The target is DNA damage-inducible protein I from Plesiomonas shigelloides.

Target sequence: MRVEVSIDRNLSLPAHFEQRLHSVLSEQLNRYFDEPSVLIKRGANGLSVSRATKEERERVEEILQEVWESADEWLEE

Starting nanobody, numbered sequentially along its chain: QLQLVESGGGLVQAGGSMRLSCAASRNINLYEVGWHRQAPGKQRELVAKINVLFITYADSVKGRFTISRDNTKNTVYLQMNSLKVEDTAVYYCAAREPGSITYYWGQGTQVTVSS

Folding the sequences together gives this model.
């Protein structure tokens, strides 16, 4: 499984946002999947999940929603 | 506090296109912003949402609708193509901060699709 999160290149982000997102998303994905690959990049806003079933993609979307909803906890800057 | 103003609604023929705008009174770059709609006699439903991490669409609009944002204008758009009579509804913009359960809502804009 490869999970790529592309963040709008024009969006101003808090300090360490990409590093913290990578850490928390990797931790959450490892609870459900074996050795997922995680990439955070800047470009057009979007999510790409490759080498995954439809059910796995839906699970990744749920995990990302939870990660976003907890952002006040991991974005403490 | 945060105000959201929807615009761009109106009457359109089936198969047509329309773009809705949601203008925010201040910076919403890290907010989750969604378009919801409510047809007469039905419950309000999510149409599309965008946050810093990803975009989600309702199954009924996938491939026809596109949500986007212009961070320089504090504005979120809903491009609606291949419109159907079933898309007739009041469309609402909603936004919330990361980690917040509090939503800010606009007043809505009517979209009417005639056959």
């Amino acid at each position: 499984m490869r999970v790529e999160v592309s963040i709008d290149r024009n969006l101003s982000l808090p300090a360490h946002f990409e590093q913290r997102l990578h850490s928390v998303l990797s931790e959450q994905l490892n609870r459900y999947f074996d050795e997922p690959s995680v990439l955070i990049k800047r470009g057009a806003n979007g999510l790409s999940v490759s080498r995954a079933t439809k059910e796995e993609r839906e699970r990744v979307e749920e995990i990302l929603q939870e990660v976003w909803e907890s952002a006040d906890e991991w974005l403490e800057e | 506090q945060l105000q959201l103003v929807e615009s761009g609604g109106g009457l359109v023929q089936a198969g047509g296109s329309m773009r809705l705008s949601c203008a925010a009174s201040r910076n919403i770059n890290l907010y989750e912003v969604g378009w919801h709609r409510q047809a007469p006699g039905k419950q309000r439903e999510l149409v599309a949402k965008i946050n810093v991490l990803f975009i989600t669409y309702a199954d009924s609009v996938k491939g026809r609708f596109t949500i986007s944002r212009d961070n320089t204008k504090n504005t979120v758009y809903l491009q609606m193509n291949s419109l159907k009579v079933e898309d007739t509804a009041v469309y609402y913009c909603a936004a919330r901060e990361p980690g917040s359960i509090t939503y800010y809502w606009g007043q809505g804009t009517q979209v009417t699709v005639s056959s």

Every structure and outcome here comes from computed predictions of the interface, not from measurements.

Q: Which direction does predicted affinity move with E32Y, in the binder's CDR1?

A: Downward. E32 hydrogen-bonds to target Q65 and rests against W68. Tyrosine keeps the W68 contact but bonds to target E69 instead, and binder K49 also loses its bond to Q65. The large ring probably puts its polar tip in a less useful place. The starting design remains the current lead.

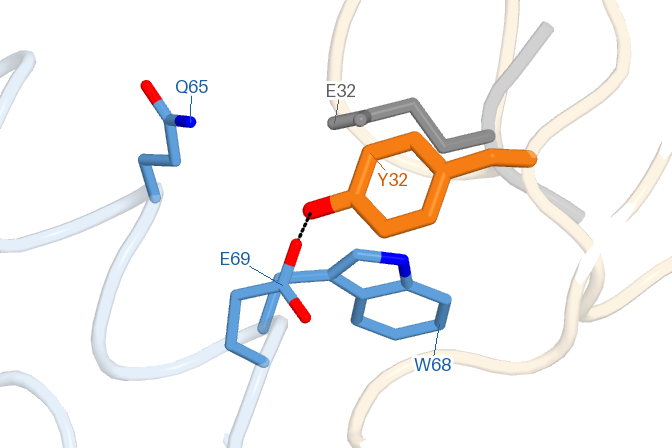
E32Y with target Q65, W68 and E69, showing the old side chain in gray, the new in orange and target residues in blue. These views use one predicted model apiece and draw its polar contacts as dashes; a bond that most other predictions lack is treated as absent in the text.

Q: Suppose E32Q is swapped in. Would that be an upgrade for predicted binding?

A: Yes, an upgrade. Glutamine keeps the contacts with target Q65 and W68. In CDR3, P98 now meets target A71, and G99 forms a backbone-to-backbone hydrogen bond with target E69. Shedding a negative charge near that acidic residue, while keeping the same reach, may be what helps. This mutant becomes the current lead.

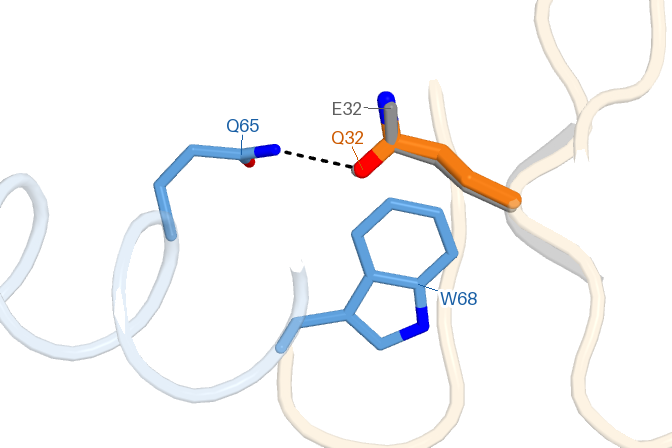
E32Q with target Q65 and W68.

Q: Is modelled binding preserved, improved, or reduced following N29D in CDR1?

A: Improved. Aspartate lies against target L11, as asparagine does. The gains appear in the binder's framework: R69 contacts target L11 and hydrogen-bonds to N45, while binder N71 bonds to the backbone of target N10. The local contact doesn't explain this, though the binder may settle a little differently. N29D joins E32Q in the current lead.

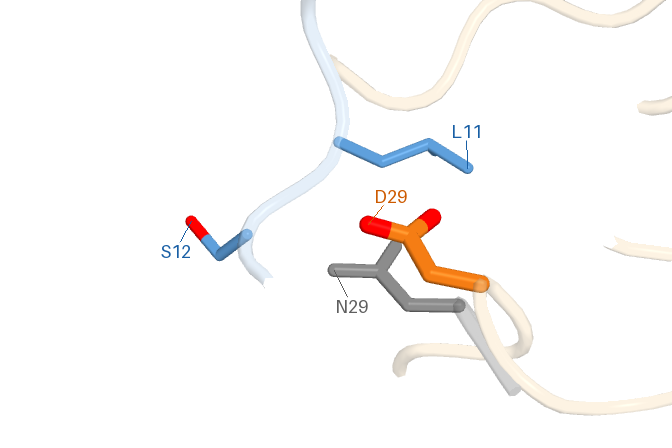
N29D with target L11 and S12.

Q: Which way does predicted affinity move with Q32L in CDR1?

A: Sharply downward. No reliable bound structure emerges for this mutant. Leucine might suit target W68, but its side chain cannot replace glutamine's hydrogen bond to Q65, a plausible cause of the drop.

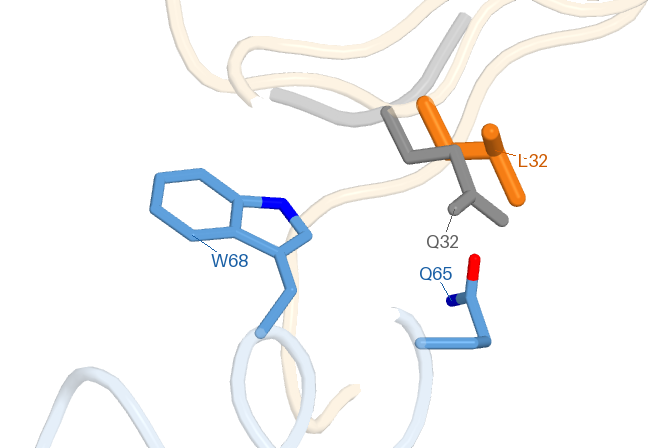
Q32L with target Q65 and W68.

Q: Suppose CDR3 takes I101P. Would that upgrade computed binding?

A: No, more of a wash. Neither isoleucine nor proline makes lasting contact with the target, and the loop appears to tolerate the stiffer residue. The current lead keeps I101.

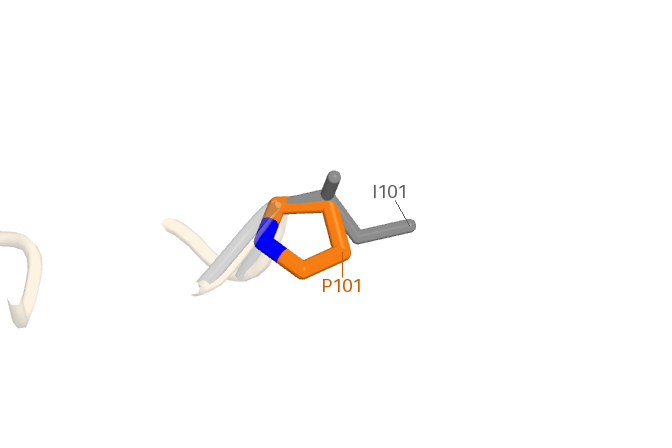
I101P, with no target residue near enough to draw.

Q: Is predicted binding preserved, improved, or reduced following Q32S in CDR1?

A: Greatly reduced. Serine gives up glutamine's contacts with target Q65 and W68. In CDR2, K49, L53 and F54 lose touch with target Q65, V67 and L47, respectively. Polarity alone seems insufficient here: the side chain must also be long enough to reach its partner.

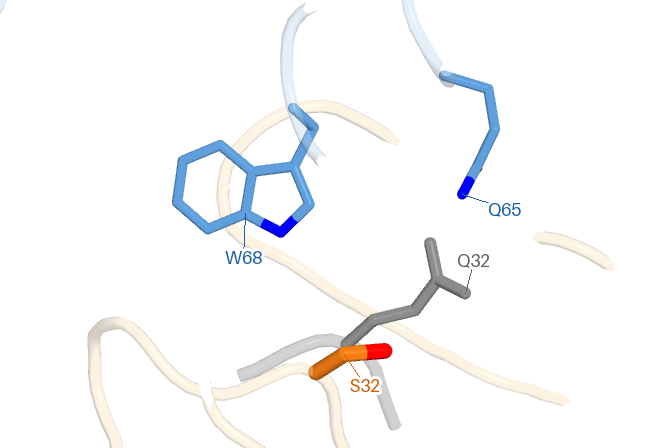
Q32S with target Q65 and W68.

Q: Which direction does modelled affinity move with V52P and F54L together in CDR2?

A: Upward. At binder position 52, proline keeps target L11 and trades F17 for W68. At position 54, leucine keeps target L47 and trades L64 and Q65 for E61. Binder N51 replaces K49 as a hydrogen-bond partner of Q65. In CDR1, D29 bonds to the backbone of target S12, and L30 meets W68 as Q32 leaves it.

A stiffer loop with a smaller hydrophobic side chain may fit better, but neither edit can be credited alone. Both enter the current lead.

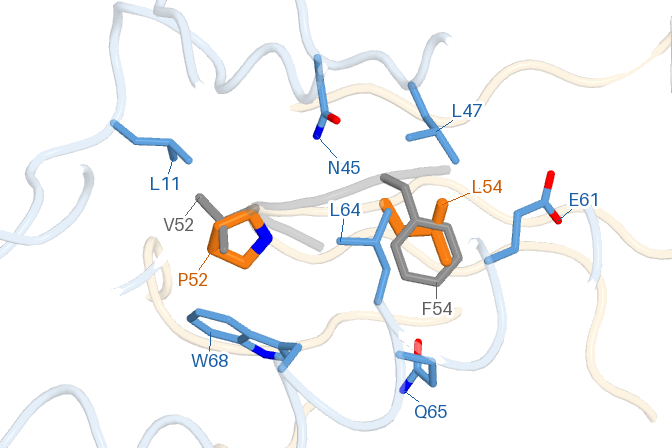
V52P and F54L with target L11, L47, E61, L64, Q65 and W68.

Q: Suppose L53S in CDR2 and G99Y in CDR3 are swapped in. Is that a predicted upgrade?

A: No, a steep downgrade, and the mutant cannot be placed on the target with confidence. In the current lead, L53 nestles against target L21, L64 and W68, while G99 bonds to the backbone of target E69. Serine probably leaves that hydrophobic patch unfilled and tyrosine may disturb CDR3, but the effects cannot be separated.

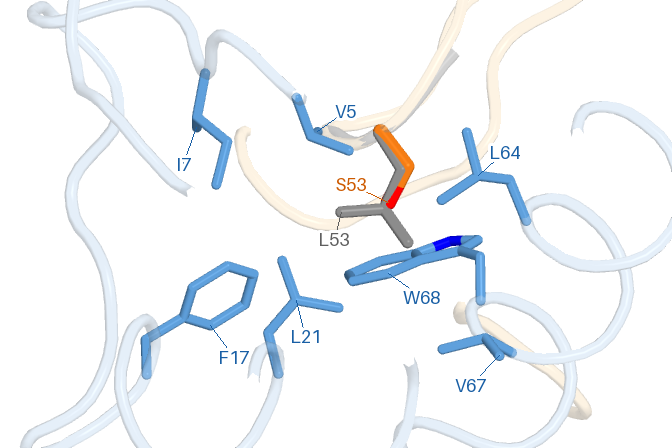
L53S, laid onto the earlier design's pose, with target F17, L21, L64, V67 and W68.

Q: Is computed binding preserved, improved, or reduced following L53F and G99R at those same positions?

A: Greatly reduced. Phenylalanine keeps leucine's partners and adds target I7, F17, V67 and W74. Arginine retains a backbone hydrogen bond to target E69 and forms a salt bridge with E73. These contacts don't explain the loss. Crowding by the ring or the loss of glycine's flexibility could be responsible.

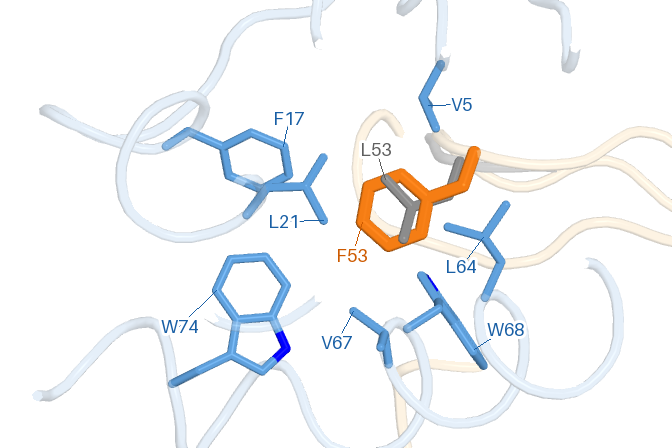
L53F with target F17, L21, L64, V67, W68 and W74.

Q: Which way does expected affinity move with P98F in CDR3?

A: Downward. Proline sits against target W68, E69 and A71. Phenylalanine keeps W68 and A71 but leaves E69 for D72 and L75. Proline may hold the loop in a shape that suits this target helix, an advantage that extra reach does not replace.

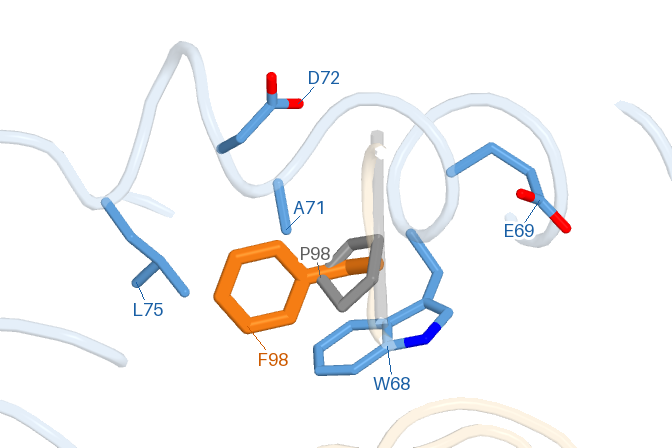
P98F with target W68, E69, A71, D72 and L75.

Q: Suppose CDR1 takes D29S. Would that upgrade predicted binding?

A: No, a downgrade. Serine only grazes target L11 and lacks aspartate's hydrogen bond to the S12 backbone. The framework contacts from binder R69 to target L11 and from binder N71 to target N10 also vanish. Since asparagine also trails aspartate, the carboxylate may be what best steadies the binder against this target loop.

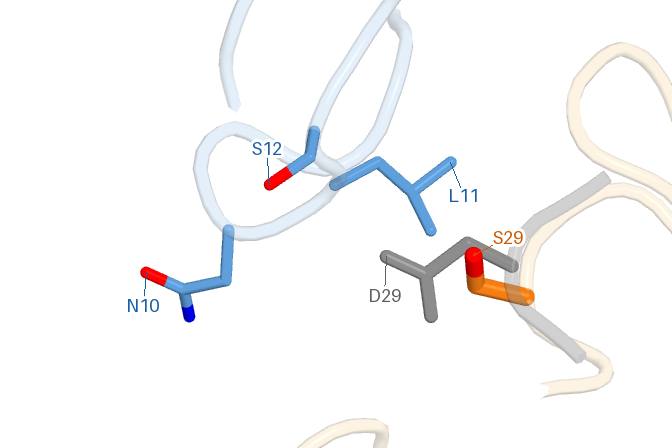
D29S with target N10, L11 and S12.

Q: Is modelled binding preserved, improved, or reduced following L53G and I55P in CDR2?

A: Severely reduced, with no dependable model of the complex. Glycine removes the side chain that meets target L21, L64 and W68. Proline replaces an isoleucine resting on target N45 and may distort the binder's backbone. Either edit, or both, could be at fault.

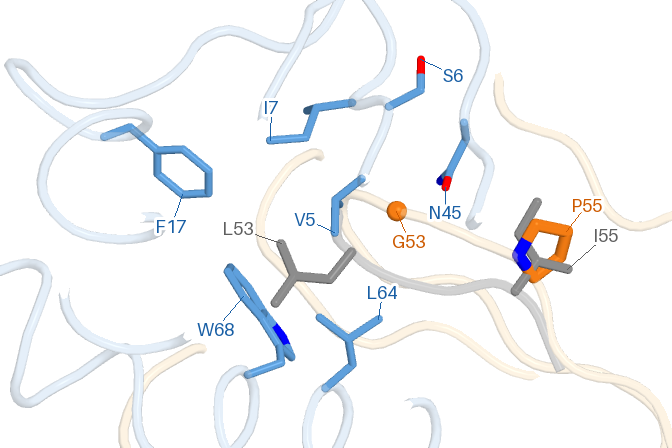
L53G and I55P, laid onto the earlier design's pose, with target I7, F17, N45, L64 and W68.

Q: Which direction does predicted affinity move with L30F in CDR1?

A: Downward. Leucine touches target P14 and W68, and phenylalanine adds L13, F17 and L75. Meanwhile, binder N71 loses its hydrogen bond to the backbone of target N10. The bulkier ring may nudge the binder out of position, though the contacts leave the cause uncertain.

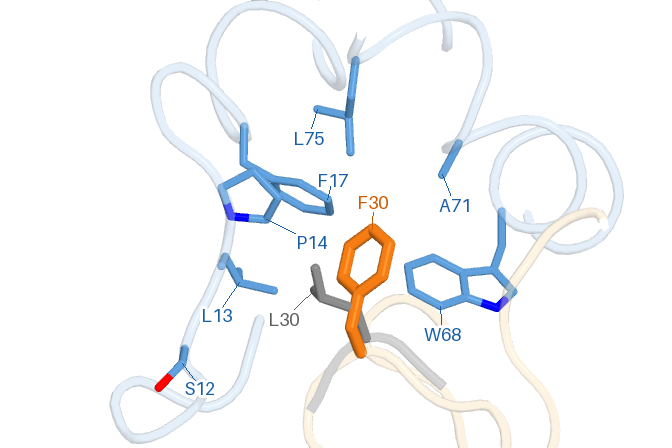
L30F with target L13, P14, F17, W68 and L75.

Q: Suppose P52I in CDR2 comes with G99F in CDR3. Would that upgrade computed binding?

A: No, a large downgrade, and the binder shifts on the target. Isoleucine keeps target W68 but exchanges L11 for N45. Phenylalanine loses glycine's backbone bond to target E69 and lies against P14, F17, W68, A71 and L75. Binder D29, L30 and L53 part from target S12, P14 and L21, respectively. The new contacts apparently fail to make up for the old ones, though neither edit can be singled out.

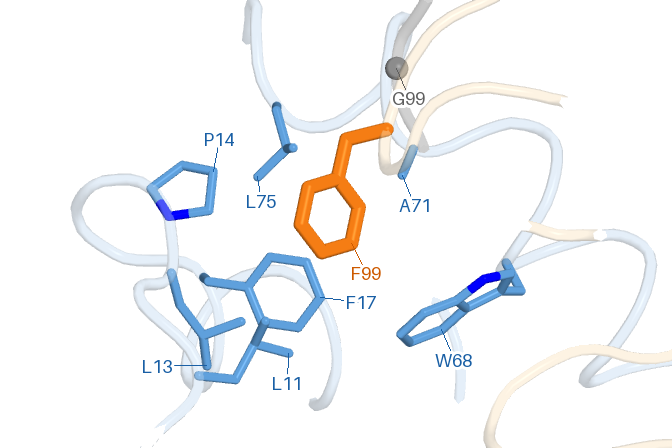
G99F, with the old binder laid onto the new pose, beside target P14, F17, W68, A71 and L75.

Q: Is predicted binding preserved, improved, or reduced following I55L in CDR2?

A: Preserved. Both side chains lean on target N45, suggesting that this contact tolerates either branching pattern. The current lead keeps I55.

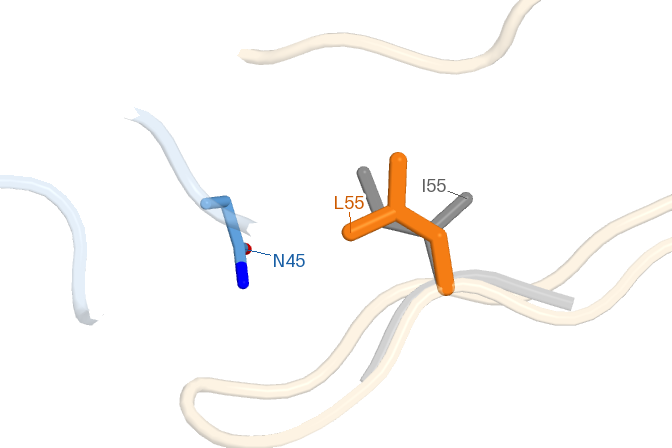
I55L with target N45.

Q: Which way does modelled affinity move with N51L in CDR2?

A: Far downward. Leucine still touches target W68, but asparagine's hydrogen bond to Q65 and its backbone bond to N45 both disappear. Binder K49 regains its bond to Q65 without rescuing the mutant, so the small amide seems to matter in a way that hydrophobic contact cannot match.

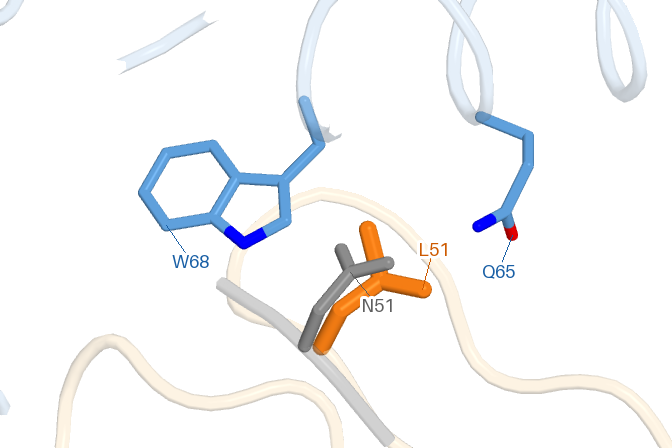
N51L with target Q65 and W68.

The best design overall carries N29D, E32Q, V52P and F54L. It has a confidently modelled interface and is predicted to bind far better than the start.

Final sequence: QLQLVESGGGLVQAGGSMRLSCAASRNIDLYQVGWHRQAPGKQRELVAKINPLLITYADSVKGRFTISRDNTKNTVYLQMNSLKVEDTAVYYCAAREPGSITYYWGQGTQVTVSS

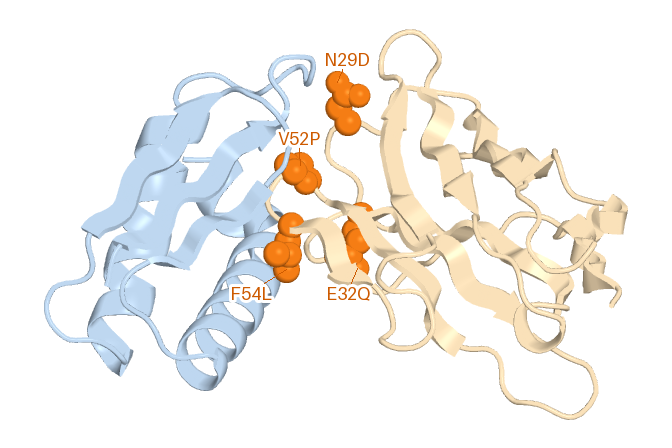
The final complex, with the target in pale blue, the binder in pale orange and side chains that differ from the start as orange spheres.

Q: What does this target want from a binder?

A: The predictions favor modestly sized hydrophobic side chains around target W68, supplied by binder L30, P52, L53 and P98. L53 also reaches target L21 and L64, while binder L54 covers target L47 and E61. The evidence for positions 52, 53, 54 and 99 comes only from paired edits.

Around that core, they favor well-placed polar groups: neutral amides at binder 32 and 51 for target Q65, and aspartate at binder 29 for the target loop holding L11 and S12. Target E69 takes a salt bridge from binder R96 and a backbone bond from G99. Binder position 55 tolerates leucine, and 101 tolerates proline.

The predictions argue against replacing either amide with leucine, shrinking binder 29 or 32 to serine, or placing aromatic rings at 30, 32 or 98. Every mutant that alters L53 or G99 also fares much worse. On this surface, touching more target residues appears to count for less than keeping the fit and its hydrogen bonds.